Varying a nanobody against the protease Prp

An arginine on a helix, with a tyrosine right beside it, marks this site on Prp, a ribosomal processing cysteine protease from the Terrabacteria group. A nearby strand offers backbone hydrogen bonds. All structures and effects on binding described here come from computational prediction, not from laboratory measurement.

Target sequence: MTTYYIERKTNEALIEVKGHAGCGTSGHDIVCAAISMACQMTANLIDKLDLRYNILDLVCEEGYFRLQVKTDNHVVLGIFDNLEEHLIELHSQYPKYLKMKK

Starting nanobody: QVQLQESGGGLVQAGGSLRLSCAASGSGFRILDMGWYRQAPGKEREFVAAIKSGGGTKYADSVKGRFTISRDNAKNTVYLQMNSLKPEDTAVYYCAVLARRGFETIYWGQGTQVTVSS

The two are predicted to dock like this:
Amino acid sequence: MTTYYIERKTNEALIEVKGHAGCGTSGHDIVCAAISMACQMTANLIDKLDLRYNILDLVCEEGYFRLQVKTDNHVVLGIFDNLEEHLIELHSQYPKYLKMKK
Amino acid sequence: QVQLQESGGGLVQAGGSLRLSCAASGSGFRILDMGWYRQAPGKEREFVAAIKSGGGTKYADSVKGRFTISRDNAKNTVYLQMNSLKPEDTAVYYCAVLARRGFETIYWGQGTQVTVSS
Repeated sequence: MTTYYIERKTNEALIEVKGHAGCGTSGHDIVCAAISMACQMTANLIDKLDLRYNILDLVCEEGYFRLQVKTDNHVVLGIFDNLEEHLIELHSQYPKYLKMKK
Repeated sequence: QVQLQESGGGLVQAGGSLRLSCAASGSGFRILDMGWYRQAPGKEREFVAAIKSGGGTKYADSVKGRFTISRDNAKNTVYLQMNSLKPEDTAVYYCAVLARRGFETIYWGQGTQVTVSS
């Protein structure tokens, strides 16, 4: 079981992913692999676009991913929105593997 | 584990200068990218400056020309020379280790207070 939590404020956004997936290789099923890759690609894409200074916090450990970003840069916001959209879809398709934490 | 210790903060009058230091230590820590962030009361943390292991630097627009980041690779220490300080520079300044891969954990120091009086 993996949970994800999203918080949005005026100028920042936060995602936390924890449980069986998040970062690393703790889960071996397709859903865990998809979650872990999506999280890592999201953070890495921000860095590859030379936008890393918009990252306010980043934790990437086995079974845990945390990304906090400034959202006054529209490219960073779009990248963050893309991750959220994919997690929502994975939750819809695999509700036993991924849940939204309120 | 990486450990970061900031020093050099304090009270200074506007127009003055301060030099912050951040010593990095711990197992497996060597030549890494390092940076400074700051957080003023009631504001979000913001990027100030970064220096790559190879010496390349990047600065926030608000500090360009006034602040200089440098490093001593033999001591695993990064410095932030802050000149022409303004009251708007008042904040807690945090040292950070920025891993080579953009999805790896950022390690933070405890912070050092800089207060610029008018």

Numbering runs sequentially along each chain, without an antibody scheme. At the start, the binder's CDR3 reaches target R52 and runs along the strand at L58 to C60, while framework F47 and CDR2 K58 rest on target Y53. Each variant is built on and compared with the reference, the best design so far.

T105N, in CDR3, is predicted to destabilize the complex severely. Binder T105 lies against target V59 and hydrogen-bonds to the backbone of C60. Asparagine is also polar but lacks threonine's methyl group. The variant has no reliable placement, so its contacts cannot explain the loss.

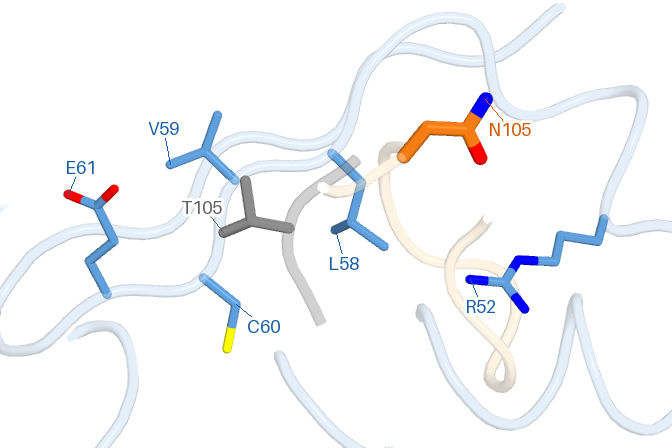
T105N overlaid on the earlier pose near target V59 and C60, with the old side chain gray, the new one orange and target residues blue. The close-ups each come from a single predicted structure, whose polar contacts are dashed; some don't hold up in repeat predictions, and the text doesn't count them.

Together, the CDR3 substitutions A99I, R101L and T105I are predicted to destabilize the complex greatly. In the reference, A99 bonds through its backbone to target R52, and R101 has no lasting contact. I105 lacks a hydroxyl to offer target C60, but with no credible pose the blame cannot be assigned.

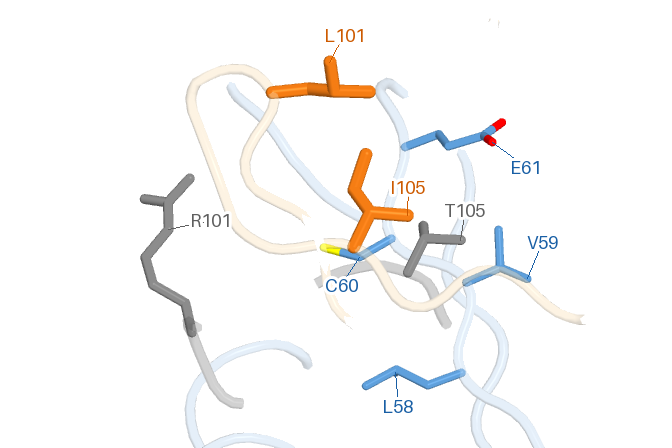
T105I and R101L overlaid on the earlier pose, with target L58 to E61.

Combining R101G, E104K and I106G brings a large predicted destabilization. Binder E104 only grazes target L58 and C60, whereas I106 packs against L58 and pairs with its backbone. The glycines may loosen CDR3 and remove that packing, though the model finds no dependable arrangement to inspect.

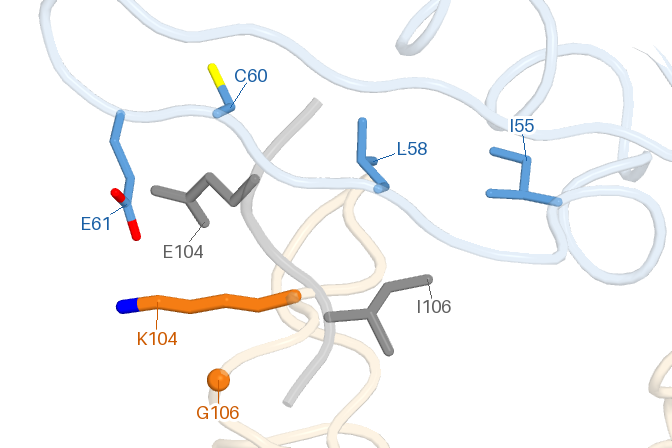
E104K and I106G overlaid on the earlier pose, near target L58 and C60.

F103R is predicted to destabilize the complex sharply. The CDR3 phenylalanine lies against target Q40 and N44, and the arginine variant cannot be placed with confidence. A flexible, charged chain is probably a poor replacement for a flat ring here.

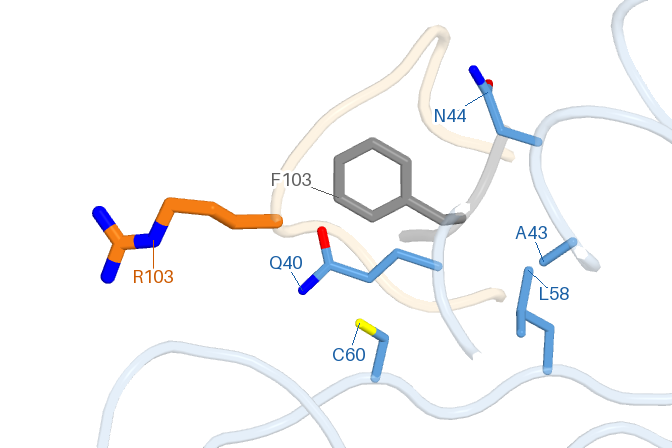
F103R overlaid on the earlier pose, near target Q40 and N44.

L98W, in CDR3, is predicted to stabilize the complex. Leucine touches only target R52, while the broader tryptophan covers both R52 and Y53, plausibly because an indole suits both arginine and aromatic neighbors. Binder D33 also gains a hydrogen bond to Y53, and framework Y37 and E44 now meet target L56 and N11, respectively. This variant becomes the reference.

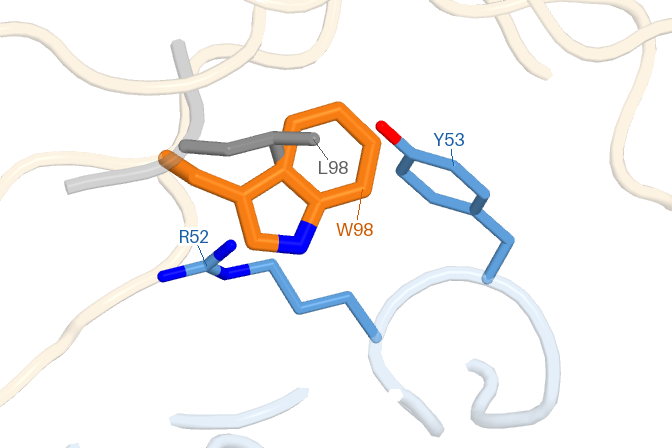
L98W beside target R52 and Y53.

With D33T, in CDR1, the complex is predicted to be much less stable. Aspartate packs against target R52, forms a salt bridge with it and hydrogen-bonds to Y53. Threonine manages only a hydrogen bond to R52, and binder W98 and Y37 lose their hold on target Y53 and L56. The carboxylate appears to anchor this patch.

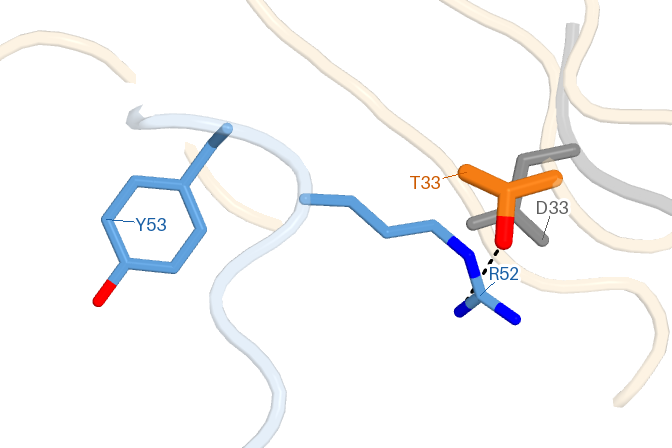
D33T beside target R52 and Y53.

D33E, W98D and I106D together are predicted to destabilize the complex heavily. No trustworthy pose emerges. The acid facing target R52 grows longer, and charges replace the side chains covering Y53 and L58. Any of these could be costly.

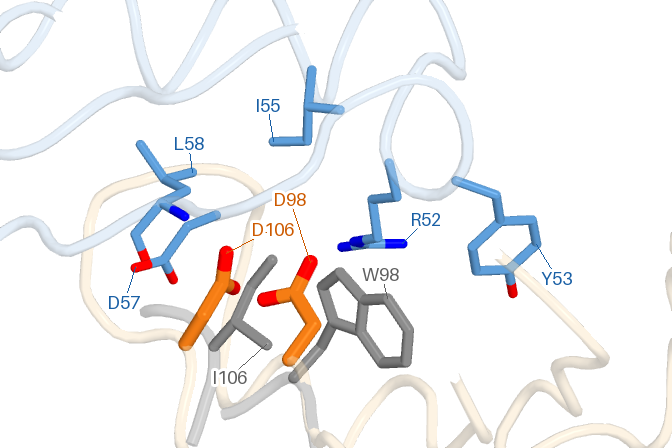
I106D and W98D overlaid on the earlier pose, near target R52, Y53, D57 and L58.

The combination of L32N, E104M and T105N is predicted to stabilize the complex. In CDR1, N32 hydrogen-bonds to target R52, which leucine hardly reached. M104 makes only glancing contact, giving up glutamate's salt bridge with R52 but also its likely repulsion from target D47. N105 keeps the bond to the target C60 backbone and packs against V59 and C60. Binder K52 also no longer sits near the like-charged R52.

No single substitution can be credited. T105N alone fared badly in the starting design, so its effect seems to depend on its surroundings. All three carry forward in the new reference.

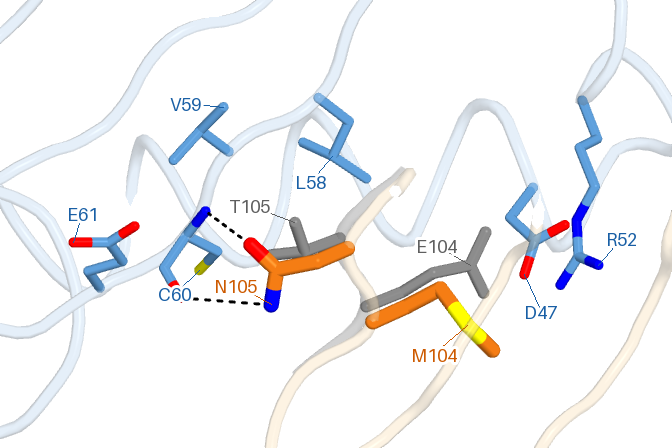
T105N and E104M, with target D47, R52, V59 and C60.

D33M is predicted to destabilize the complex substantially. Methionine touches target R52 and Y53 but forms neither the salt bridge nor the hydrogen bond, and binder Y37 leaves target L56. Packing alone apparently cannot replace the acid.

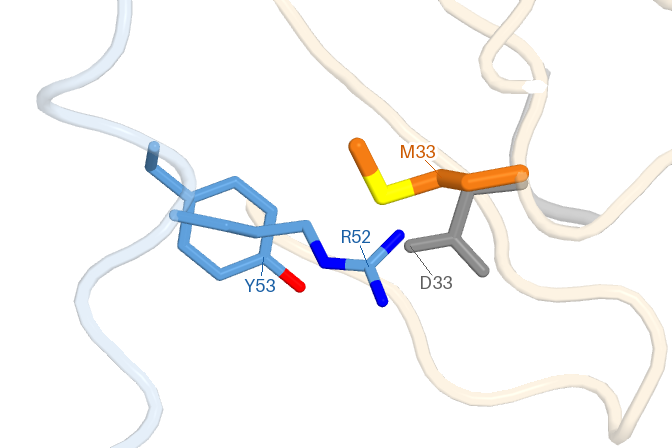
D33M beside target R52 and Y53.

For D33S, the prediction is a steep loss of stability. Serine hydrogen-bonds to target R52 but lacks the salt bridge and the bond to Y53, and binder A50 loses contact with Y53. As with threonine, a neutral hydroxyl seems insufficient.

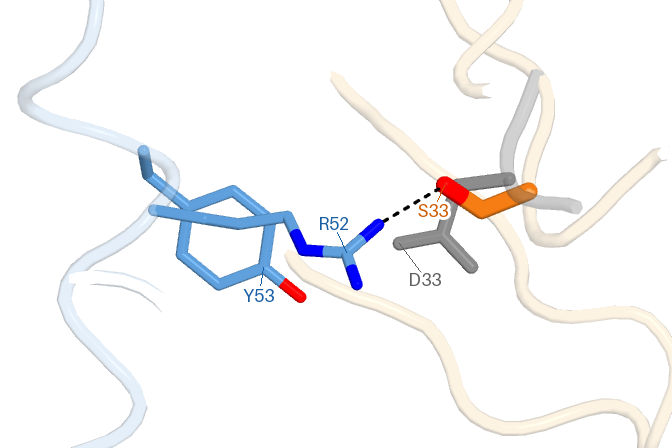
D33S beside target R52 and Y53.

I106Y is predicted to destabilize the complex markedly. Isoleucine packs against target D57 and L58 and pairs with the L58 backbone. Tyrosine still touches L58 and hydrogen-bonds to R52, but the backbone pairing disappears and the binder shifts. Despite a new salt bridge from binder R45 to target D57, binder N32 and D33 lose their hydrogen bonds to R52 and Y53, and D33 approaches the like-charged target D47. The ring may be too large for the original fit.

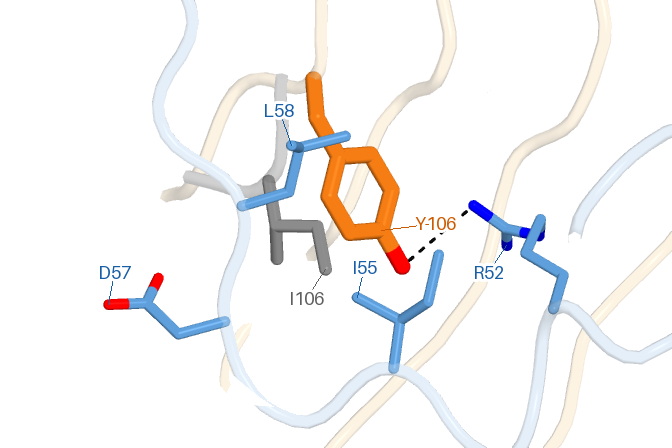
I106Y among target R52, I55, D57 and L58.

K58T, in CDR2, is predicted to leave stability about the same. Both side chains rest on target Y53, suggesting that lysine's charge matters little here. The reference keeps K58.

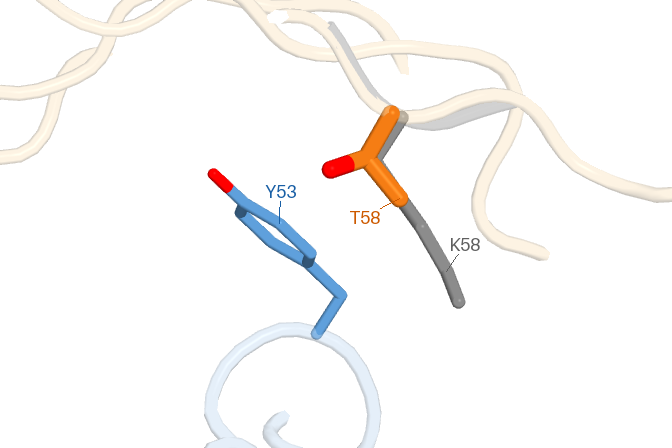
K58T beside target Y53.

Making D33Y, F103H and N105D at once is predicted to destabilize the complex drastically. The variant has no convincing pose. It removes the acid paired with target R52, puts a smaller, more polar ring by G24, Q40 and C60, and adds a charge near the C60 backbone. These effects cannot be separated.

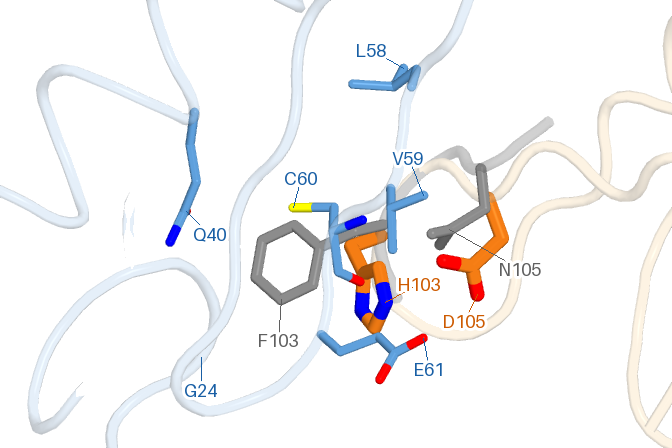
F103H and N105D overlaid on the earlier pose, near target G24, Q40, V59 and C60.

F103W has essentially no predicted effect on stability. Tryptophan retains phenylalanine's contacts with target Q40 and C60, though not G24. A larger aromatic seems tolerated without benefit, and F103 stays.

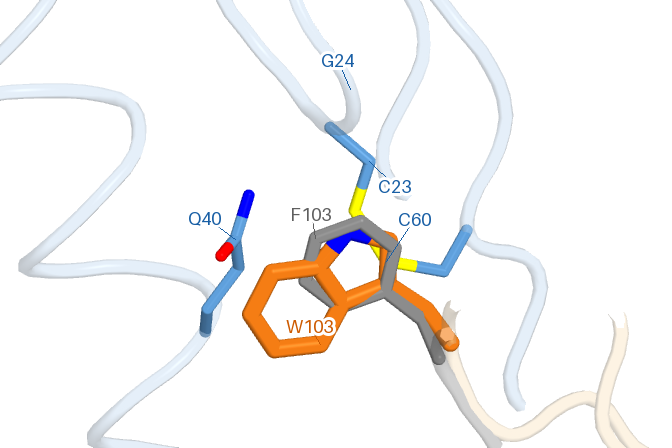
F103W among target C23, G24, Q40 and C60.

I106Q is predicted to destabilize the complex considerably. Glutamine keeps the backbone pairing and packing with target L58 and adds a hydrogen bond to that backbone, while binder K52 gains a salt bridge with target D50. However, packing against target D57 is lost, as is binder Y37's contact with L56. The compact nonpolar side chain may matter more than added polar bonds.

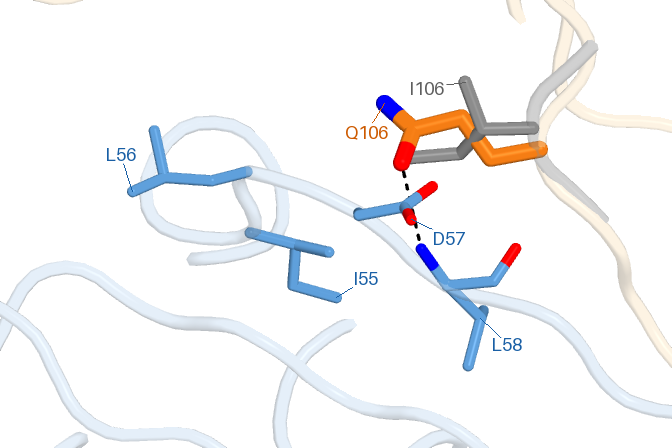
I106Q beside target I55 to L58.

G102R, in CDR3, is predicted to stabilize the complex. Neither glycine nor arginine holds a steady target contact, although neighboring F103 now reaches target E61. The contacts explain little, and a change in loop shape is only a possibility. The substitution is kept.

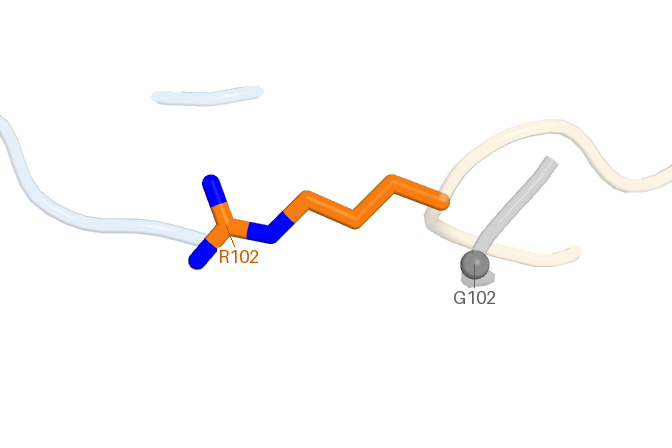
G102R, with no target residue close enough to be drawn.

This last reference is the best design overall. It carries L32N, L98W, G102R, E104M and T105N, has a confidently modelled interface and is predicted to form a far more stable complex than the starting nanobody.

Final nanobody: QVQLQESGGGLVQAGGSLRLSCAASGSGFRINDMGWYRQAPGKEREFVAAIKSGGGTKYADSVKGRFTISRDNAKNTVYLQMNSLKPEDTAVYYCAVWARRRFMNIYWGQGTQVTVSS

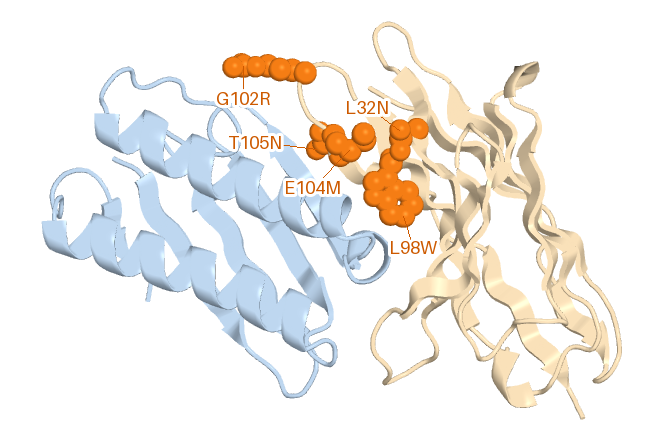
The final complex, with the target pale blue, the binder pale orange and side chains that differ from the start as orange spheres.

Around target R52 and Y53, the predictions favor aspartate at binder position 33 and tryptophan at 98, with F47, A50 and K58 also resting on Y53. Along the target strand, they favor isoleucine at 106, backbone-paired with L58, and framework support from Y37, R45 and W108 at L56 and D57. Position 103 suits phenylalanine or tryptophan against target Q40 and C60. N32, M104 and N105 are supported only as a set, and R102 appears to help indirectly. The predictions argue against neutral replacements for D33, arginine at 103, and tyrosine or glutamine at 106, even when these bring new hydrogen bonds.